# A nanobody against a TonB family protein

The nanobody covered a patch of β-strands and neighbouring loops on a TonB family protein from Ponticaulis sp., a surface mixing charged, polar and hydrophobic side chains. All structures and outcomes here were computed, and none was tested experimentally.

Target sequence, possibly a single domain: MRFERATGVPVRAPIVEYPHRALTRGIEGDCEVSFSIDAAGRPFGVSASCTDEIFARSSARAVEQTLFAAPVRNGVPVGQGNLVYPIQYRLED

Starting nanobody: QVQLVESGGGLVQAGGSLKVSCAASGRSISDYAMAWFRQAPGKEREFVSGISRFGRTNYADSVKGRFTISRDNTKNTVSLQMDSLKPEDTAVYYCAAADGRLWNRDRAGGYDYWGQGTQVTVSS

Here is the predicted structure of the unmutated complex.
């Protein structure tokens, strides 16, 4: 059985900022960021779904500001849709 | 590692309903995105429906409005309610799980763990 993982991996890990209001209130959460990338690896159509809305903007921004490695088909970079990037917000024990 | 076992397949007449279930063991599915795929003889495995860790659902166009995916993290199960069944829905239905890394949610390559499948046959 040959199944391939998504090829649109980030060139560098997304930089995720803990929202100040969540940090000071001790709120933790999880997000899933849905998006697509174009042939240059730039994200578009970015939408975050989170356990708490307080994390949505920070999570969407992290993906929006990240460059992804575009998949190559027959030697040519192509876009990729239906990508999901998970983000966890955890405070240190 | 999570192990997935499908059940609930069978023979049903066109227009009928059937529910298939996926029981997970080894790990809680609360950390996984879950999906159903299906494969008819001589065809490639195709996406049917998915449900995220947060309960967001998506459906292939061919089943939208007829099929409903649900998850029960307490019972560690994922279910697919199939209504208004058609002969073209005949296939082996597979449960799949993704461990929360970057993935394509509607492609088989986005999922790490698979069940053995359950046969659904819709007669005319």
């Amino acid at each position: 059985m040959r199944f391939e993982r998504a090829t649109g991996v980030p060139v560098r890990a997304p930089i995720v900022e803990y929202p100040h209001r969540a940090l000071t209130r001790g709120i933790e959460g999880d997000c899933e960021v849905s998006f697509s990338i174009d042939a240059a690896g730039r994200p578009f159509g970015v939408s975050a779904s989170c356990t708490d809305e307080i994390f949505a903007r920070s999570s969407a921004r992290a993906v929006e500001q990240t460059l992804f490695a575009a998949p190559v088909r027959n030697g040519v970079p192509v876009g990729q849709g239906n990508l999901v990037y998970p983000i966890q917000y955890r405070l240190e024990d | 590692q999570v192990q997935l076992v499908e059940s609930g397949g069978g023979l049903v007449q066109a227009g009928g309903s059937l529910k298939v279930s996926c029981a997970a063991s080894g790990r809680s599915i609360s950390d996984y995105a879950m999906a159903w795929f299906r494969q008819a003889p001589g065809k490639e495995r195709e996406f049917v429906s998915g449900i995220s860790r947060f309960g967001r659902t998506n459906y292939a166009d061919s089943v939208k409005g007829r099929f409903t995916i649900s998850r029960d993290n307490t019972k560690n199960t994922v279910s697919l309610q199939m209504d208004s069944l058609k002969p073209e829905d005949t296939a082996v239905y597979y449960c799949a799980a993704a461990d929360g890394r970057l993935w394509n949610r509607d492609r088989a390559g986005g999922y790490d763990y698979w069940g053995q499948g359950t046969q659904v046959t819709v007669s005319s």

Numbering runs sequentially along each chain, without an antibody scheme. At the start, the binder's CDR2 lay against target D30–E32, S49 and T51. CDR3 paired its backbone with target N82 and V84 and reached R5, while framework residues touched M1 and F3. Each variant was made from and compared with the best design so far, called the template. Mutations always refer to the binder.

## 1. S52→T

S52→T in CDR2 reduced predicted binding. The serine had hydrogen-bonded to target E32, and the variant could not be placed reliably. Threonine keeps the hydroxyl, so its extra methyl group may have crowded the site.

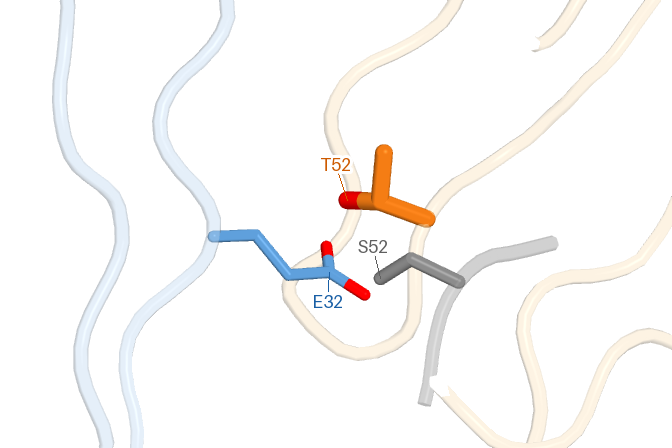
S52→T beside target E32, with the old side chain in gray, the new one in orange and target residues in blue. These views use one predicted model apiece and draw its polar contacts as dashes; only those that persist from model to model count as bonds in the text.

## 2. G100→Y/R101→Y

The CDR3 pair G100→Y/R101→Y was predicted to bind more weakly. G100 had grazed target P86, and R101 had sat near the similarly charged target R5. No dependable pose emerged. Two bulky rings may have distorted the loop, though their effects could not be separated.

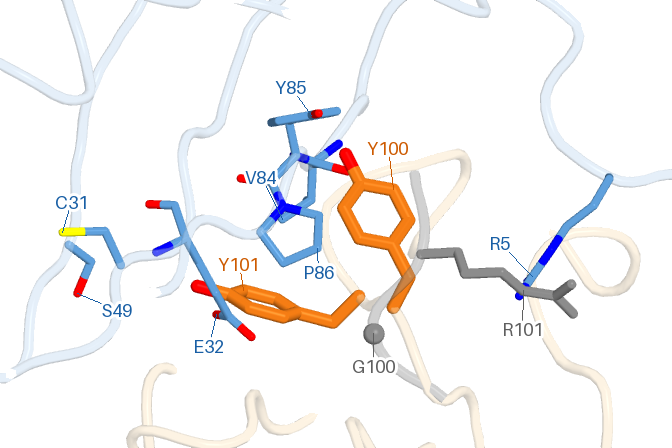
G100→Y/R101→Y laid onto the earlier design's pose, with target R5, E32 and V84–P86.

## 3. W103→Y

With W103→Y in CDR3, predicted binding improved, and the variant became the template. Tryptophan had packed against target E32, V84 and P86. Tyrosine kept only the V84 packing and the backbone hydrogen bond to that residue. The smaller ring perhaps fitted more comfortably beside the paired backbones.

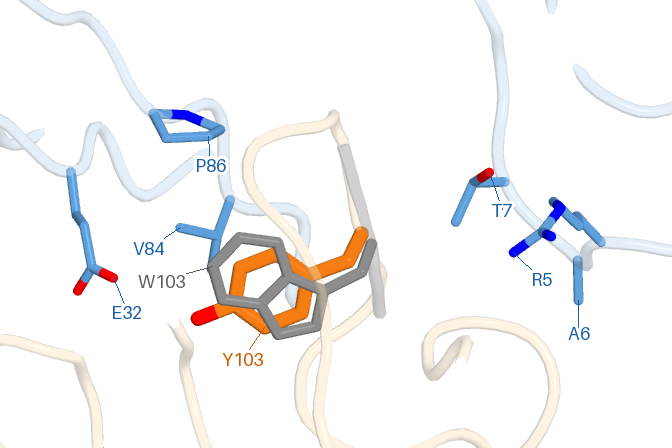
W103→Y with target R5, E32, V84 and P86.

## 4. R101→P/Y103→F

R101→P/Y103→F sharply reduced predicted binding. In the template, R101 lay near target R5 and Y103 held V84, but the variant's position was uncertain. Proline restricts the backbone and phenylalanine lacks tyrosine's hydroxyl, so either change could have unsettled CDR3.

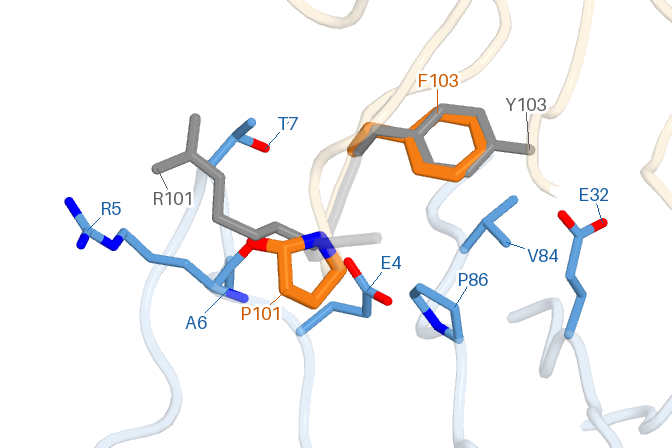
R101→P/Y103→F with target R5, E32, V84 and P86.

## 5. Y111→F

Predicted binding fell with Y111→F. Neither residue at this CDR3 position touched the target consistently. Binder N104 gained packing against target N82, and binder R107 no longer lay near the positive target R73. Neither shift explained the loss; the hydroxyl may have supported the loop's own shape.

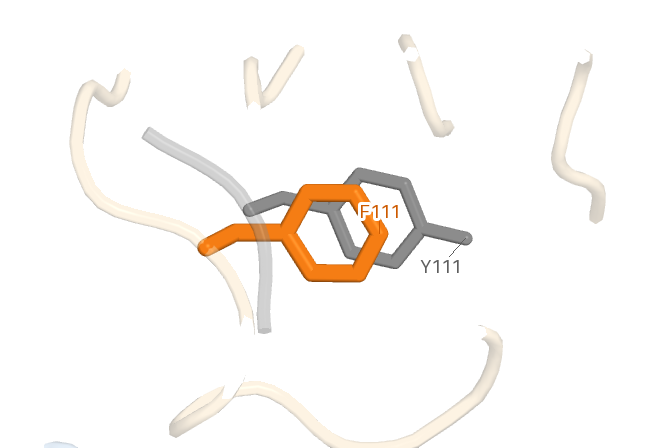
Y111→F, with no target residue close enough to be drawn.

## 6. F54→L

The F54→L variant was predicted to bind more tightly and was carried forward. In CDR2, phenylalanine had covered target D30, C31, E32 and T51. Leucine gave up T51 and retained the rest, suggesting that a compact aliphatic group suited this acidic stretch of strand better than a rigid ring.

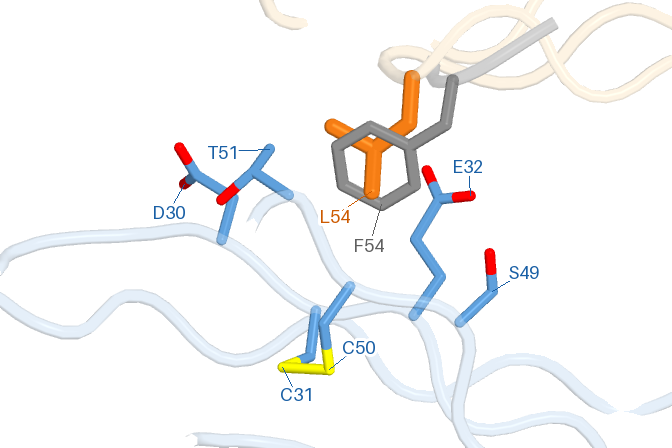
F54→L with target D30–E32 and T51.

## 7. L102→F

L102→F in CDR3 weakened predicted binding. Leucine had packed against target T7, F35, F68 and Y85, with a backbone hydrogen bond to R5. Phenylalanine kept all of these and added G8 and L83. The largely aromatic pocket may already have been well filled, leaving the ring a strained fit.

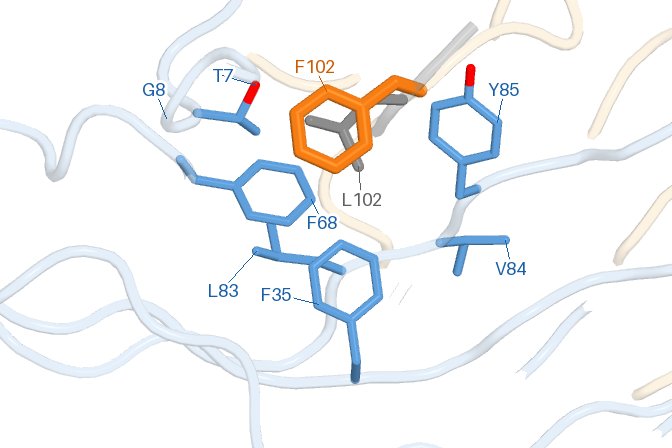
L102→F among target T7, G8, F35, F68, L83 and Y85.

## 8. R56→Y

Predicted binding was essentially unchanged by R56→Y in CDR2, so the template stayed. Both side chains rested against target S49, although binder R105 lost a hydrogen bond to target N82. Position 56 apparently did not need a positive charge.

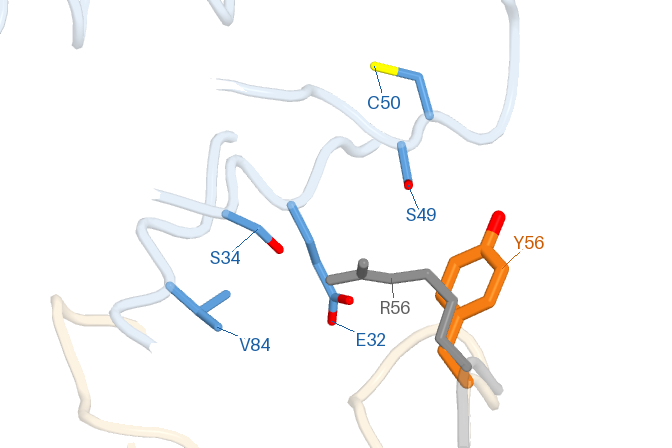
R56→Y with target E32, S34 and S49.

## 9. Y103→F

On its own, Y103→F reduced predicted binding. Phenylalanine preserved both the packing and the backbone hydrogen bond with target V84, while binder R105 lost a hydrogen bond to target S34. Since tyrosine had also outperformed tryptophan, the site seemed to prefer a single ring with a polar tip, although no hydroxyl partner was evident.

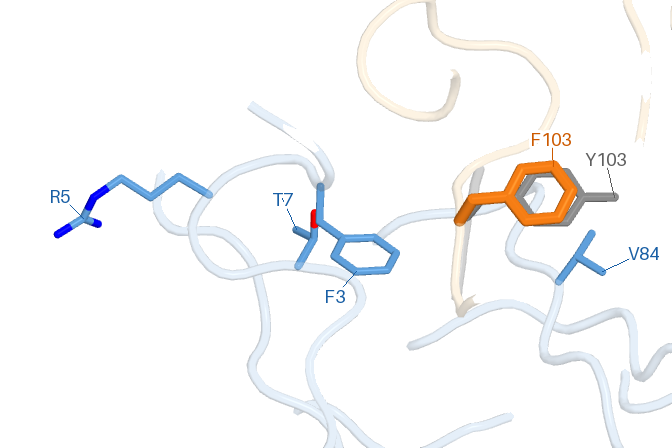
Y103→F with target F3, R5, T7 and V84.

## 10. N104→L

The CDR3 variant N104→L was predicted to bind more weakly. Asparagine had hydrogen-bonded to the backbone of target G81 and packed against L83. Leucine touched T7, Q80 and L83 but lost that bond, and binder L102 traded target T7 for L83. The added hydrophobic contact probably could not replace the polar link.

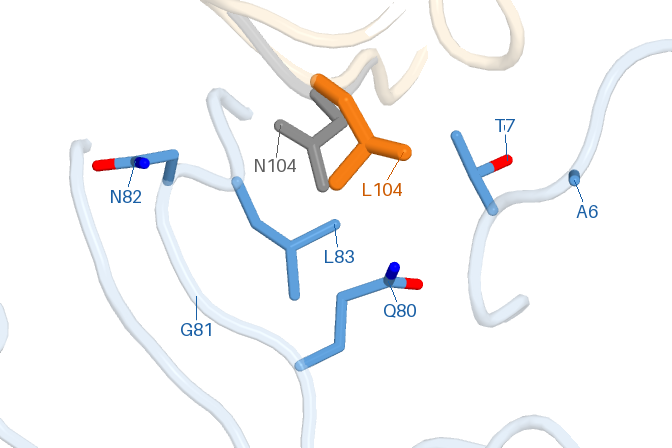
N104→L with target T7 and Q80–L83.

## 11. L102→I/Y113→K

Together, L102→I/Y113→K lowered predicted binding. Isoleucine kept target F68 and Y85 and gained P10, but lost T7, F35 and the backbone hydrogen bond to R5. Position 113, also in CDR3, had no consistent target contact before or after. Isoleucine's branching may have fitted the pocket poorly, though the lysine could also have contributed.

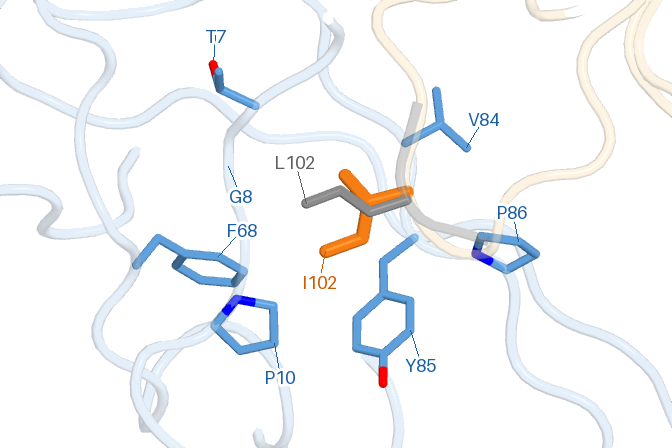
L102→I with target T7, P10, F68 and Y85.

## 12. D106→E

D106→E in CDR3 improved predicted binding and gave the next template. Both acids hydrogen-bonded to and packed against target N82. Nearby, binder N104 gained a hydrogen bond to target Q80 and shifted its packing from L83 to N82. The longer side chain may have let the loop settle better against this polar segment.

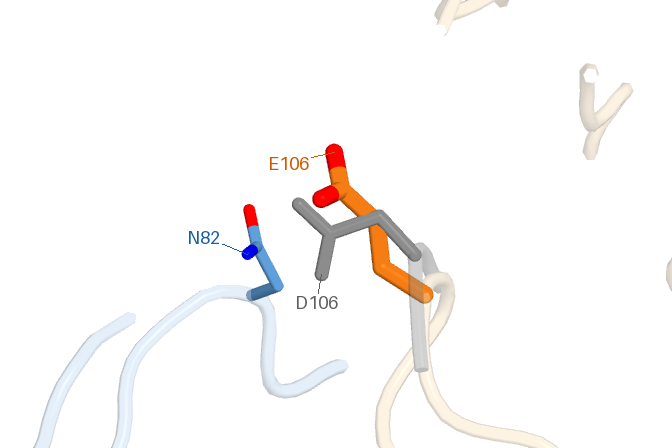
D106→E beside target N82.

## 13. R56→N

R56→N made no clear difference to predicted binding and was not kept. Arginine had both hydrogen-bonded to and packed against target S49, whereas asparagine made only the bond. Taken with the tyrosine result, this suggested a tolerant position.

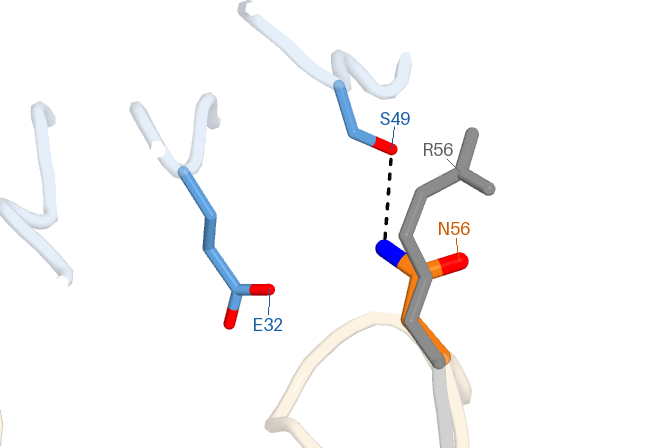
R56→N with target E32 and S49.

## 14. R101→P/R105→Y

The CDR3 variant R101→P/R105→Y was predicted to bind far more weakly. Position 101 had only brushed target V84 and P86, and proline brushed just P86. Y105 kept the backbone hydrogen bond with target N82 and the packing on V84, but no longer packed against N82.

The whole pose moved. Despite new contacts elsewhere, binder R53 lost its backbone bond to target E32, and binder L102 left target F35. Either mutation could have driven the shift.

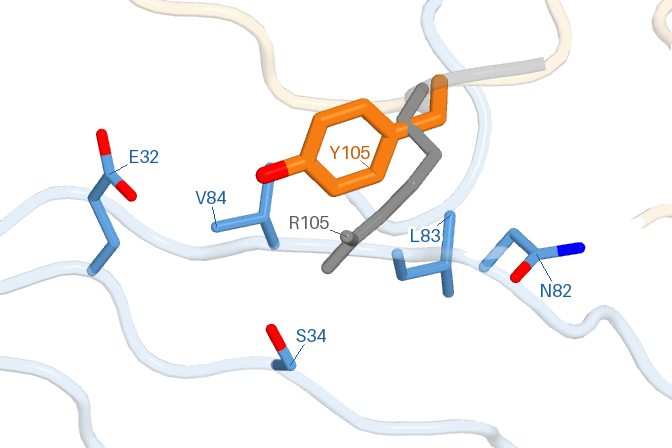
R105→Y with target S34 and N82–V84.

## 15. R105→Q

Predicted binding was reduced by R105→Q. Glutamine reproduced arginine's backbone hydrogen bond with target N82 and its packing against N82 and V84, so the contacts offered no explanation. Arginine's charge or greater reach may have mattered.

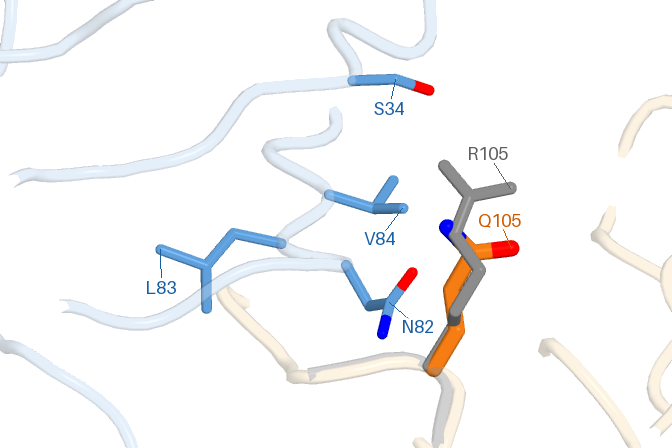
R105→Q with target S34 and N82–V84.

## 16. R53→A/G110→S

R53→A/G110→S strengthened predicted binding, and both mutations entered the template. In CDR2, alanine gave up arginine's salt bridge with target D30 but kept the backbone hydrogen bond to E32. In CDR3, serine lightly touched target R5, where glycine had made no lasting contact. Binder E106 also lost its hydrogen bond to target N82. The salt bridge appeared dispensable, but the gain could not be assigned to either mutation.

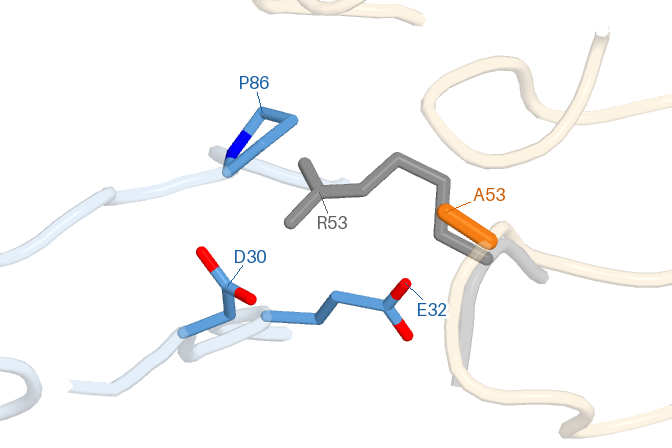
R53→A with target D30, E32 and P86.

## 17. R105→L

R105→L caused a large drop in predicted binding. Arginine had made a backbone pairing and another hydrogen bond with target N82, and packed against N82 and V84. Leucine only grazed N82. Binder N104 also lost its bond to target Q80, and binder E106 its packing on N82. With glutamine also falling short, arginine's long, charged side chain seemed to help anchor this part of CDR3.

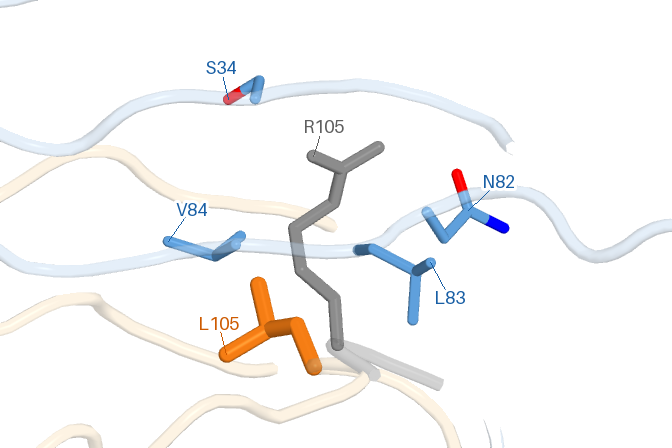
R105→L with target S34 and N82–V84.

## 18. L54→F

Restoring phenylalanine with L54→F reduced predicted binding. The ring added target S49, C50 and T51 to leucine's D30–E32 contacts, but the backbone hydrogen bond to E32 disappeared. So did the bond from binder R56 to target S49 and the salt bridge from binder D112 to target R5. Leucine was thus favored in both backgrounds, perhaps because it let CDR2 sit better on the strand.

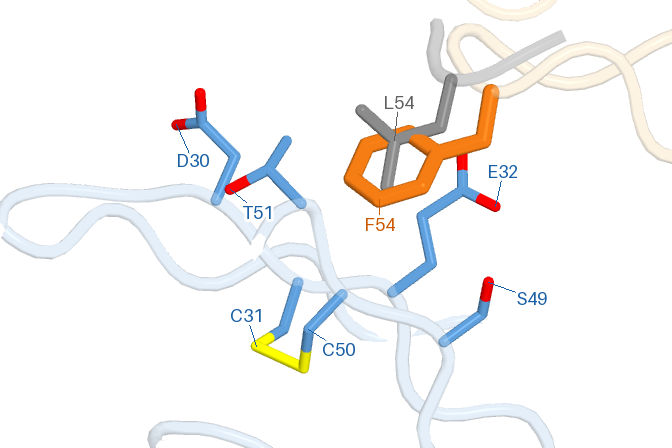
L54→F with target D30–E32 and S49–T51.

## 19. A108→G

A108→G in CDR3 left predicted binding about the same and was not adopted. Alanine had no regular target contact in this template, and glycine just brushed target E4. Binder D112 lost its salt bridge with target R5, suggesting that this link was not decisive by itself.

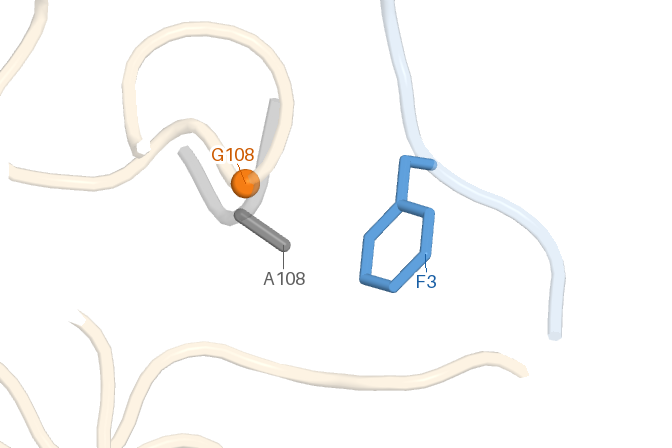
A108→G near target F3.

## The best design

The best design was variant 16, which carried R53→A/F54→L/W103→Y/D106→E/G110→S. It had a confidently modelled interface and was predicted to bind far more tightly than the starting nanobody.

Final sequence: QVQLVESGGGLVQAGGSLKVSCAASGRSISDYAMAWFRQAPGKEREFVSGISALGRTNYADSVKGRFTISRDNTKNTVSLQMDSLKPEDTAVYYCAAADGRLYNRERAGSYDYWGQGTQVTVSS

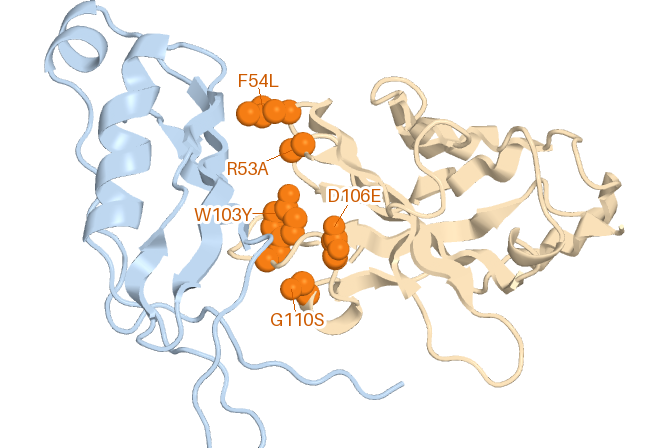
The final complex, with the target in pale blue, the binder in pale orange and side chains that differ from the start as orange spheres.

## What the target wants from a binder

The predictions favored an interface carried by CDR3 positions 102–106. Leucine at 102 suited the pocket formed by target F35, F68 and Y85, and tyrosine at 103 paired with target V84. Along target Q80–N82, the preferred binder residues were polar: a hydrogen-bonding asparagine at 104, arginine at 105 and glutamate rather than aspartate at 106.

In CDR2, the predictions favored serine at 52 bonding to target E32 and a compact leucine at 54 over D30–E32. Alanine at 53 was supported only together with serine at 110. Positions 56 and 108 tolerated the changes tried.

The predictions argued against phenylalanine at 54, 102, 103 or 111, threonine at 52, leucine at 104 and replacing R105. Every variant altering R101 also fared worse, though always with a second mutation. Touching more of the target was a poor guide, as well-fitted side chains and intact backbone hydrogen bonds appeared to matter more.